The target was a MarR family winged helix-turn-helix transcriptional regulator from Latilactobacillus fragifolii: MEKIDVELLIDWYVEVQNIVGTLDQIAATYNLNFAAFRILDQIYQSNSLSPRDLSEIEKTSPPAVSRKLNLLQVKGYICKRRDDPHDQRLVKLEITTKGKEAYFAIKESLDAKSIEILSYIKKAEYRSIDRKSNI

The starting binder was a 120-residue nanobody (VHH): QVQLQESGGGLVQAGGSLRLSCAASGSISGIDSIDWDRQAPGKQRELVATIFRSGKAYYADSVKGRFTISRDNAKNTVYLQMNSLKPEDTAVYYCNALEELPGRGYRKYWGQGTQVTVSS

Computed backbone of the complex, before any changes:
Amino acid sequence: MEKIDVELLIDWYVEVQNIVGTLDQIAATYNLNFAAFRILDQIYQSNSLSPRDLSEIEKTSPPAVSRKLNLLQVKGYICKRRDDPHDQRLVKLEITTKGKEAYFAIKESLDAKSIEILSYIKKAEYRSIDRKSNI
Amino acid sequence: QVQLQESGGGLVQAGGSLRLSCAASGSISGIDSIDWDRQAPGKQRELVATIFRSGKAYYADSVKGRFTISRDNAKNTVYLQMNSLKPEDTAVYYCNALEELPGRGYRKYWGQGTQVTVSS
């Protein structure tokens, strides 16, 4: 049975936090954290999601999804689409033009920092491999 | 009310090119951006490219450098120039637009789609 190496796990955790911090800093230029950006990406890429669909995709609770959706809606990055105002209360989430602008600006910033981000990812992987190889 | 119609699809060999058109039949007043999406058999629709009223464009990573979206405001038409086509680009291509409605709602319009088939 393989045991957990706590020192290796702590080192890996530190590098992961560096990555997360960088991602959150990039998203913060549009008053988002990276978790909210992930939801914006899902809404844009899928083009016809309900809030229930998002809870399944994100593997997170409905209240957590609802809070992120409220942030995005208040910022004007998403809206609810109605196909027929008379019949159904069935609504789908849509990205707005303002949301598209924020999405692509964040994506461009991620691309501009790709070398730095990939360096942190490689450091996290290297520490795991180096420790396992014991040399 | 805007109605959209795609054209220009067809069968092409890998490495070939196609130009898709998305013609709007009505006023595009209130439409700030238009997307091209695609749907391969058995898959969800995915974004290919977006063009804003300003002419600024964005692309999915899978098509960047190969596809170009452009807009002719005088003709109310959006184009997708597809170069260096790959079999993975095989899909029905749709254009769509969001229209602002009274009461701050939105309505989305889709075209009928145009088939692009890329043979190896």
């Amino acid at each position: 049975m393989e045991k957990i190496d706590v020192e290796l796990l702590i080192d890996w955790y530190v590098e992961v936090q560096n990555i997360v911090g960088t991602l959150d800093q990039i998203a913060a230029t549009y008053n988002l954290n990276f978790a909210a950006f992930r939801i914006l990406d899902q809404i844009y890429q899928s083009n016809s999601l309900s809030p229930r669909d998002l809870s399944e995709i994100e593997k997170t609770s409905p209240p957590a999804v609802s809070r992120k959706l409220n942030l995005l809606q208040v910022k004007g990055y998403i809206c609810k689409r109605r196909d027929d105002p008379h019949d159904q209360r069935l609504v789908k989430l849509e990205i707005t033009t303002k949301g598209k602008e924020a999405y692509f600006a964040i994506k461009e910033s991620l691309d501009a920092k790709s070398i730095e981000i990939l360096s942190y990812i490689k450091k996290a992987e290297y520490r795991s491999i180096d420790r396992k190889s014991n040399i | 009310q805007v109605q959209l119609q795609e054209s220009g699809g067809g069968l092409v060999q890998a490495g070939g090119s196609l130009r898709l058109s998305c013609a709007a039949s009505g006023s595009i007043s209130g439409i700030d951006s238009i997307d091209w999406d695609r749907q391969a058999p058995g898959k969800q629709r995915e974004l290919v490219a977006t063009i804003f009223r300003s002419g600024k464009a964005y692309y999915a990573d899978s098509v960047k450098g190969r596809f170009t979206i452009s807009r002719d405001n005088a003709k109310n038409t959006v184009y997708l120039q597809m170069n260096s086509l790959k079999p993975e680009d095989t899909a029905v291509y749709y254009c769509n637009a969001l229209e602002e409605l009274p009461g701050r709602g939105y309505r989305k319009y889709w075209g009928q789609g145009t088939q692009v088939t890329v043979s190896s």

The site combined a helical face of the target, bearing Y44, T97, K100, E101 and F104, with neighbouring strands bearing C79 and E94. The nanobody's CDR1 and CDR2 loops met the helices, while CDR3 reached the strands. Residues are numbered sequentially along each chain, without an antibody numbering scheme. All structures and outcomes here were computed, and none was measured.

## Mutant 1: position 52

The substitution F to H at position 52 replaced a CDR2 ring that lay against target T97, K100, E101 and F104. Predicted affinity fell sharply relative to the starting design, which remained the current lead. No reliable pose emerged, but histidine may have been too polar for this patch.

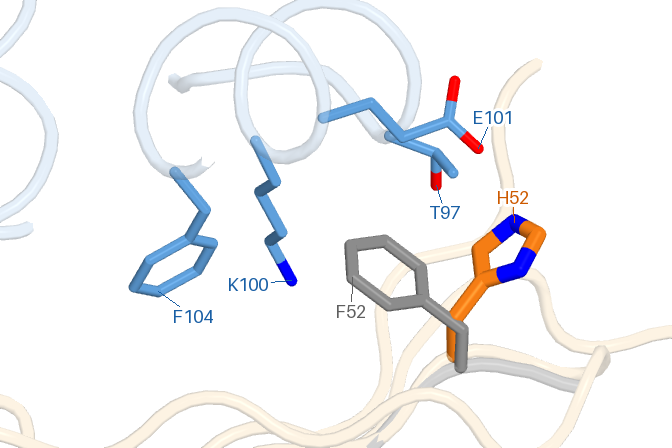
F to H at position 52, overlaid on the earlier pose beside target T97, K100, E101 and F104, with the old side chain gray, the new one orange and target residues blue. In every panel, a dashed line is a polar contact in that particular model; the text counts only contacts that most of the models share.

## Mutant 2: position 35

In CDR1, D to Q at position 35 altered a residue that touched target Y44 and formed a salt bridge with target K100. The mutant was predicted to bind far more weakly and was dropped. It could not be placed with confidence, plausibly because K100 had lost its negatively charged partner.

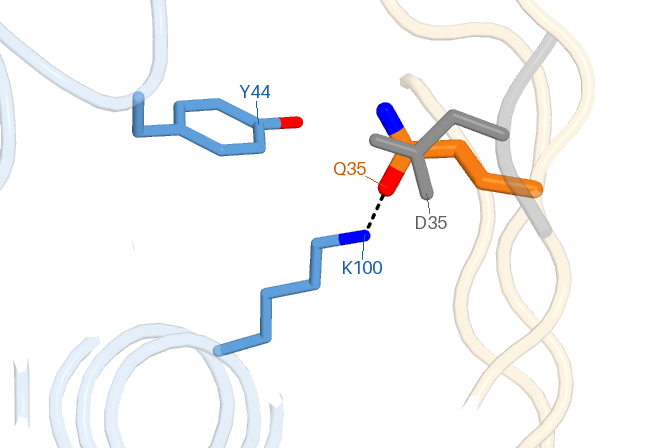
D to Q at position 35, with target Y44 and K100.

## Mutant 3: position 35

D to G at position 35 removed the side chain facing target Y44 and K100 altogether. This was predicted to be very harmful, so aspartate stayed. There was no dependable structure to inspect, though glycine could have supplied neither the charge nor the packing.

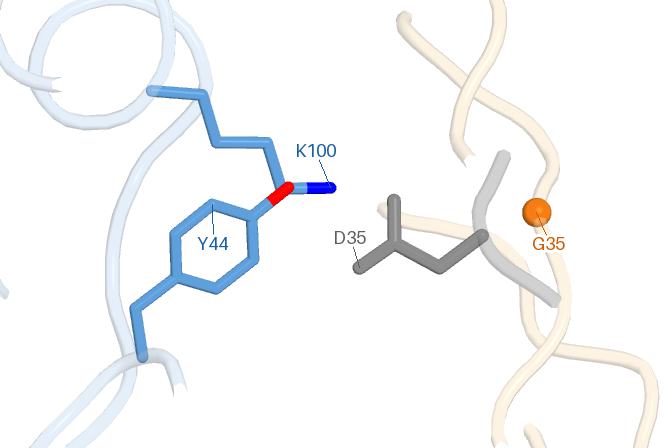
D to G at position 35, overlaid on the earlier pose beside target Y44 and K100.

## Mutant 4: position 108

K to R at position 108 changed a CDR3 residue that hydrogen-bonded to target N47 and paired with target E94. It was expected to reduce affinity greatly and was rejected. The binding geometry became uncertain despite the conserved charge, suggesting that arginine's broader tip fitted poorly.

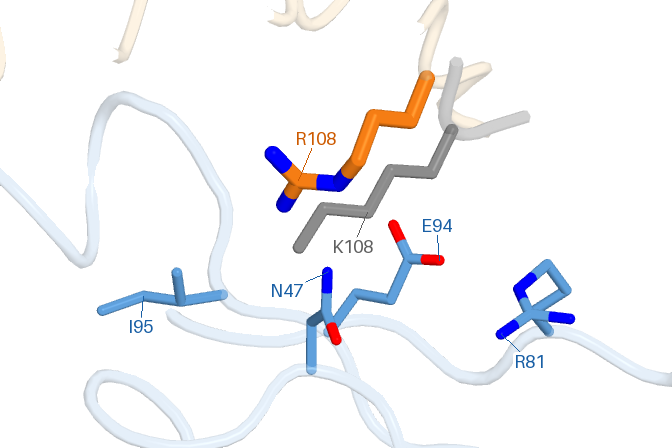
K to R at position 108, with target N47, R81, E94 and I95.

## Mutant 5: position 52

F to Y at position 52 added a hydroxyl to the ring resting on target T97, K100, E101 and F104. This was predicted to diminish binding severely, and the current lead stood. No trustworthy pose resulted. Taken with histidine, the result suggested that this spot disfavored polar rings.

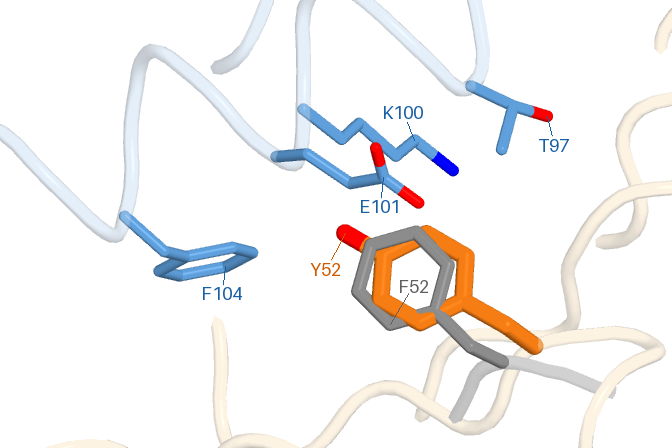
F to Y at position 52, with target T97, K100, E101 and F104.

## Mutant 6: position 33

S to N at position 33 enlarged a CDR1 residue hydrogen-bonded to target T97 and K100. It was predicted to be harmless but was not adopted. Asparagine bonded to and leaned on K100, which may have offset the loss of the T97 bond and of links from binder T50 and D61 to target Y44 and K107, respectively.

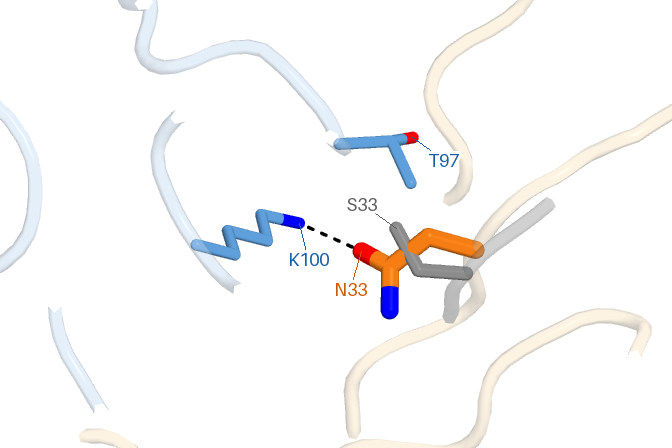
S to N at position 33, with target T97 and K100.

## Mutant 7: position 50

In CDR2, T to P at position 50 replaced a residue that hydrogen-bonded to target Y44 and touched target F104. Predicted affinity rose, and this mutant became the current lead.

Proline gave up the hydrogen bond but stayed against F104. Binder E100 now touched target T96 and bonded to the backbone of target T97, and binder Y106 reached target R81, although binder D61 lost its salt bridge to target K107. Proline's nonpolar ring probably suited F104, and the added CDR3 contacts may also have contributed.

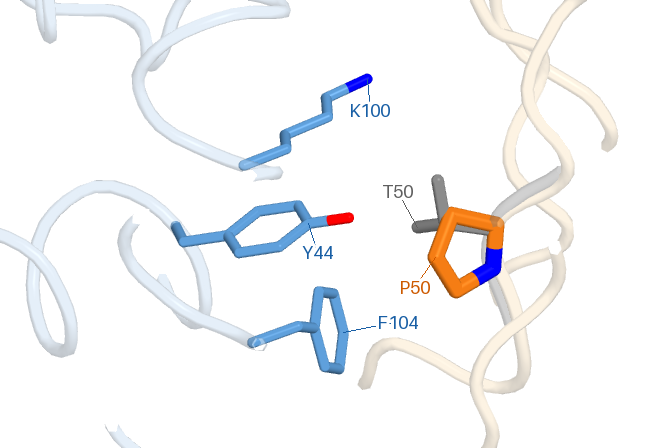
T to P at position 50, with target Y44, K100 and F104.

## Mutant 8: position 59

With P50 carried forward, Y to F at position 59 altered a CDR2 residue that had no consistent contact with the target. Predicted affinity was essentially unchanged, and tyrosine was retained. Phenylalanine did not engage the target either, which likely explained the indifference.

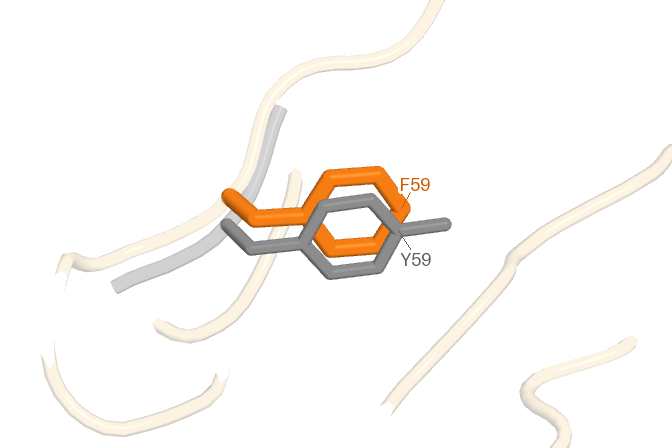
Y to F at position 59, with no target residue near enough to draw.

## Mutant 9: position 106

Y to D at position 106 replaced a CDR3 ring spread across target C79, K80, R81 and E94. The mutant was predicted to bind more weakly and was set aside.

The nanobody shifted, with D106 touching target T96 and hydrogen-bonding to target T97. Binder K56 and Y58 gained contacts around target E108, but binder S33 and D35 lost their hydrogen bonds to target K100 and Y44, respectively. The new contacts apparently could not make up for those bonds and the ring's coverage of the strands.

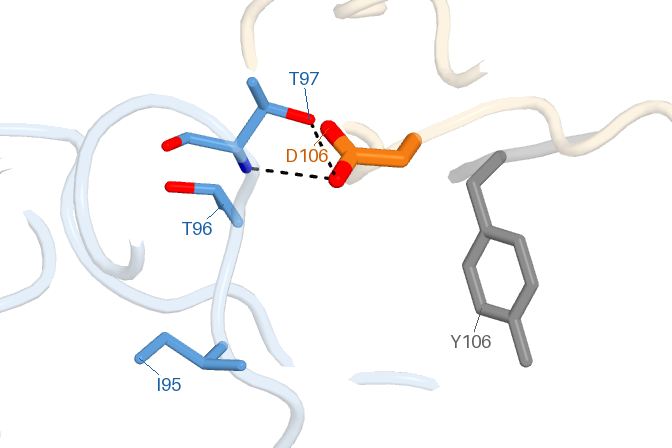
Y to D at position 106, with the old binder overlaid on the new pose beside target I95, T96 and T97.

## Mutant 10: position 35

D to N at position 35 neutralized a residue that, in the current lead, hydrogen-bonded to target Y44 and paired with target K100. Predicted affinity fell steeply, so the substitution was discarded. No convincing complex was found. Since asparagine nearly matches aspartate in shape, the missing charge was the likeliest cause.

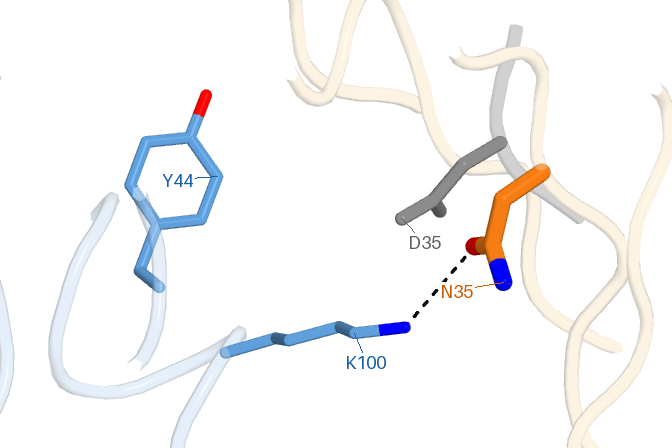
D to N at position 35, with target Y44 and K100.

## Mutant 11: position 58

Y to V at position 58 exchanged a CDR2 ring lying against target F104 for a short, branched side chain. It was predicted to be very harmful and was not kept. The pose was unresolved, but valine may have lacked the reach to cover F104.

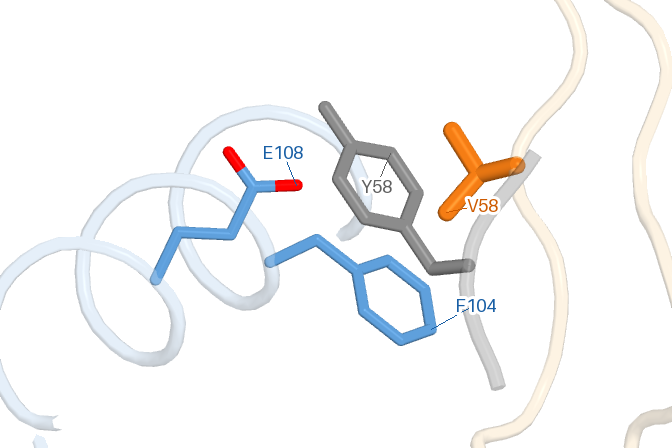
Y to V at position 58, with target F104 and E108.

## Mutant 12: position 106

Y to V at position 106 shortened the residue covering target C79, K80, R81 and E94. This was expected to reduce affinity, and tyrosine stayed. In a shifted pose, valine touched only E94. Binder Y58 picked up target A105 and E108, while binder D35 lost its bond to target Y44 and binder E100 left target T96. Hydrophobicity alone seemed unable to replace the broad ring.

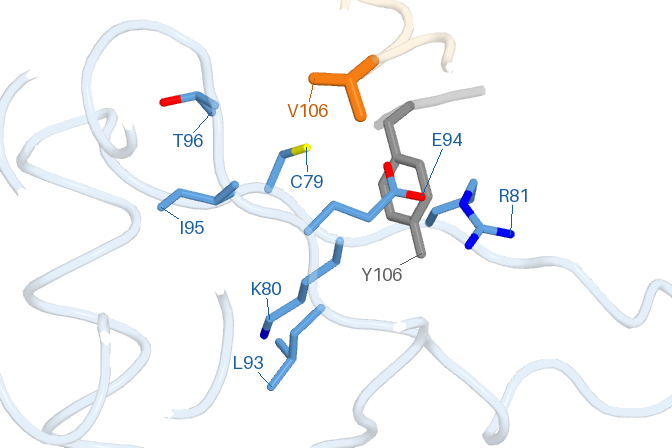
Y to V at position 106, with target C79 to R81 and L93 to T96.

## Mutant 13: position 58

Y to F at position 58 took the hydroxyl off the ring touching target F104. The substitution was predicted to be harmless, leaving the current lead in place. Phenylalanine preserved the contact. Set beside valine, this implied that the ring mattered and the hydroxyl was dispensable.

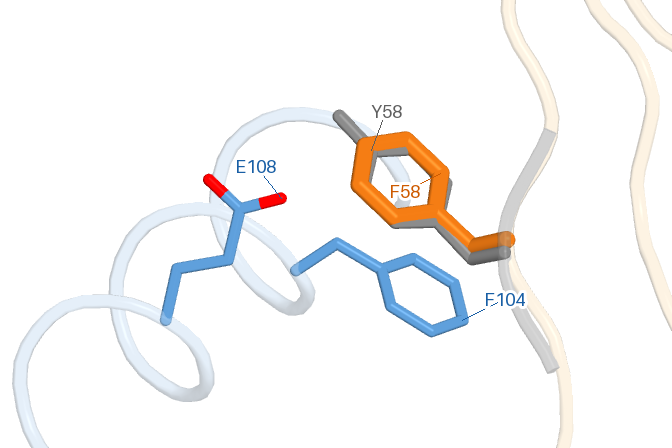
Y to F at position 58, with target F104 and E108.

## Mutant 14: position 104

In the binder's CDR3, R to L at position 104 changed a residue whose backbone hydrogen-bonded to that of target K80. Predicted affinity held about level, and arginine was kept. Leucine maintained the bond and also touched target Q73, so the positive charge appeared unnecessary.

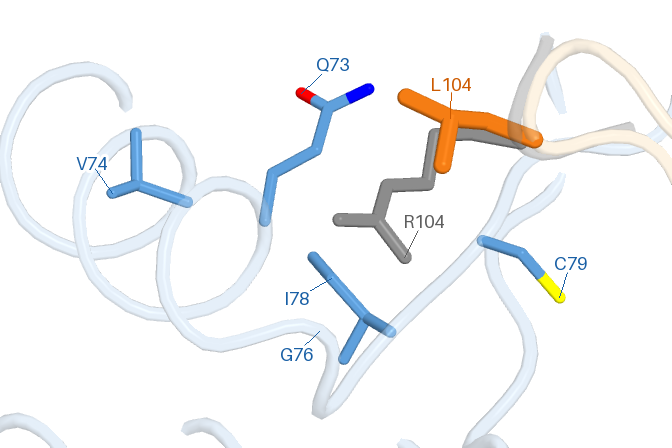
R to L at position 104, with target Q73, V74, G76, I78 and C79.

## Mutant 15: position 104

R to H at position 104 put a ring on the same residue, backbone-bonded to target K80. The mutant was predicted to bind about as tightly and was not taken forward. Histidine only grazed target C79 and the K80 bond was absent, suggesting that even this bond contributed little.

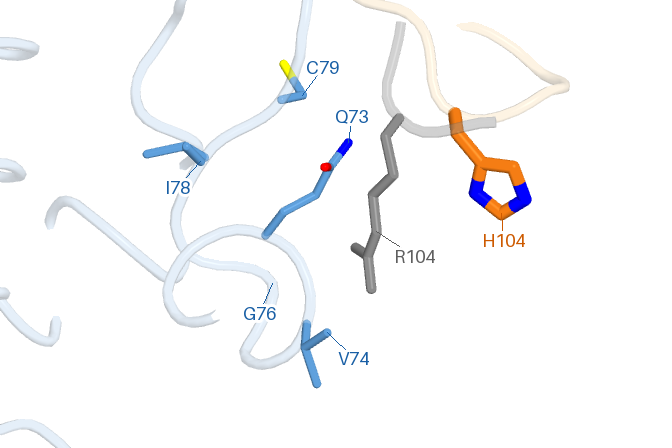
R to H at position 104, with target Q73, V74, G76, I78 and C79.

## Mutant 16: position 35

D to W at position 35 swapped the acidic partner of target Y44 and K100 for a bulky aromatic. It was predicted to diminish binding greatly and was rejected. As with every neutral replacement here, no credible pose was obtained. Loss of the salt bridge was the probable reason, perhaps compounded by crowding.

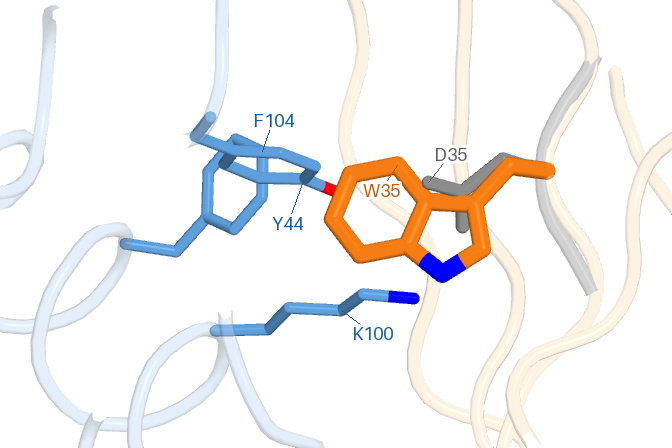
D to W at position 35, overlaid on the earlier pose beside target Y44, K100 and F104.

## Mutant 17: position 52

F to L at position 52 replaced the ring that now rested on target T97, K100 and E101. This was predicted to boost binding, and the mutant became the current lead.

Leucine kept T97 and E101 but no longer touched K100. Target T97 also gained a hydrogen bond from binder E100 and lost contact with binder D32. Unlike histidine and tyrosine, leucine is wholly nonpolar, and its smaller size may have let the loops settle better around T97.

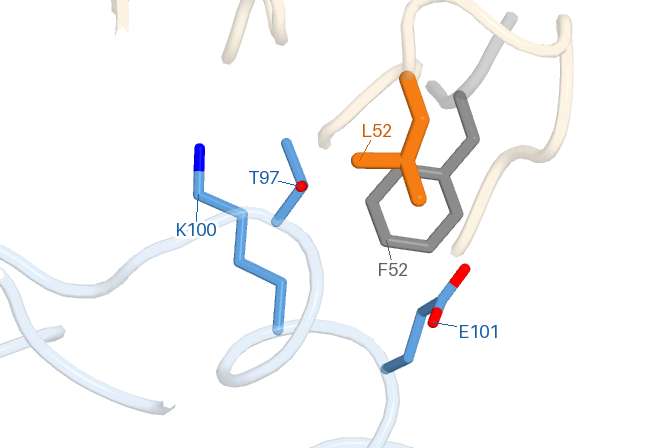
F to L at position 52, with target T97, K100 and E101.

## Mutant 18: position 33

With P50 and L52 in place, S to G at position 33 removed a side chain hydrogen-bonded to target K100. Predicted affinity fell a long way, so serine stayed. Glycine made no lasting contact, and binder L98 moved from target T96 to E94. Since asparagine had kept the K100 bond and been tolerated, its loss was a likely cause, possibly alongside greater loop flexibility.

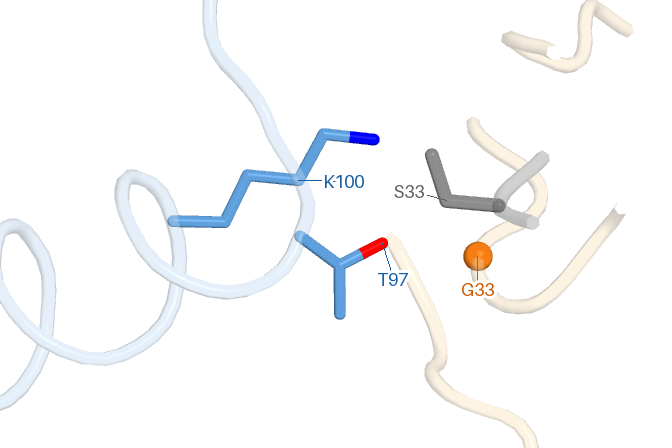
S to G at position 33, with target T97 and K100.

## The resulting design

The best design overall combined T to P at position 50 with F to L at position 52: QVQLQESGGGLVQAGGSLRLSCAASGSISGIDSIDWDRQAPGKQRELVAPILRSGKAYYADSVKGRFTISRDNAKNTVYLQMNSLKPEDTAVYYCNALEELPGRGYRKYWGQGTQVTVSS

It was predicted to bind far more tightly than the starting nanobody, although confidence in its modelled interface was only moderate.

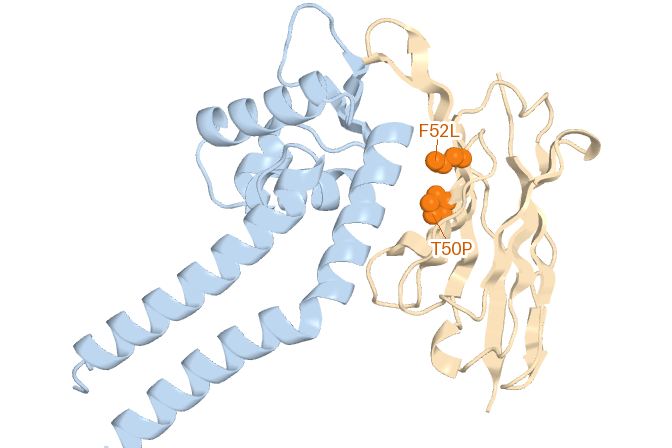
The whole final complex, with the target pale blue, the binder pale orange and the side chains that differ from the start as orange spheres.

## What this target wanted

The predictions favored polar partners for target K100: aspartate at binder position 35, which also bonded to target Y44, and a small hydrogen-bonding residue such as serine or asparagine at 33. Nearby they favored nonpolar packing, with proline at 50 and tyrosine or phenylalanine at 58 against target F104, and leucine at 52 against target T97 and E101. Along the target's strands, they favored a broad tyrosine ring at binder position 106 and lysine at 108 opposite target E94.

The choices to avoid, on these predictions, were neutral residues at binder position 35, glycine at 33, polar rings at 52, short side chains at 58 or 106, and arginine at 108. Binder positions 59 and 104 tolerated the substitutions tried, with little change in predicted affinity.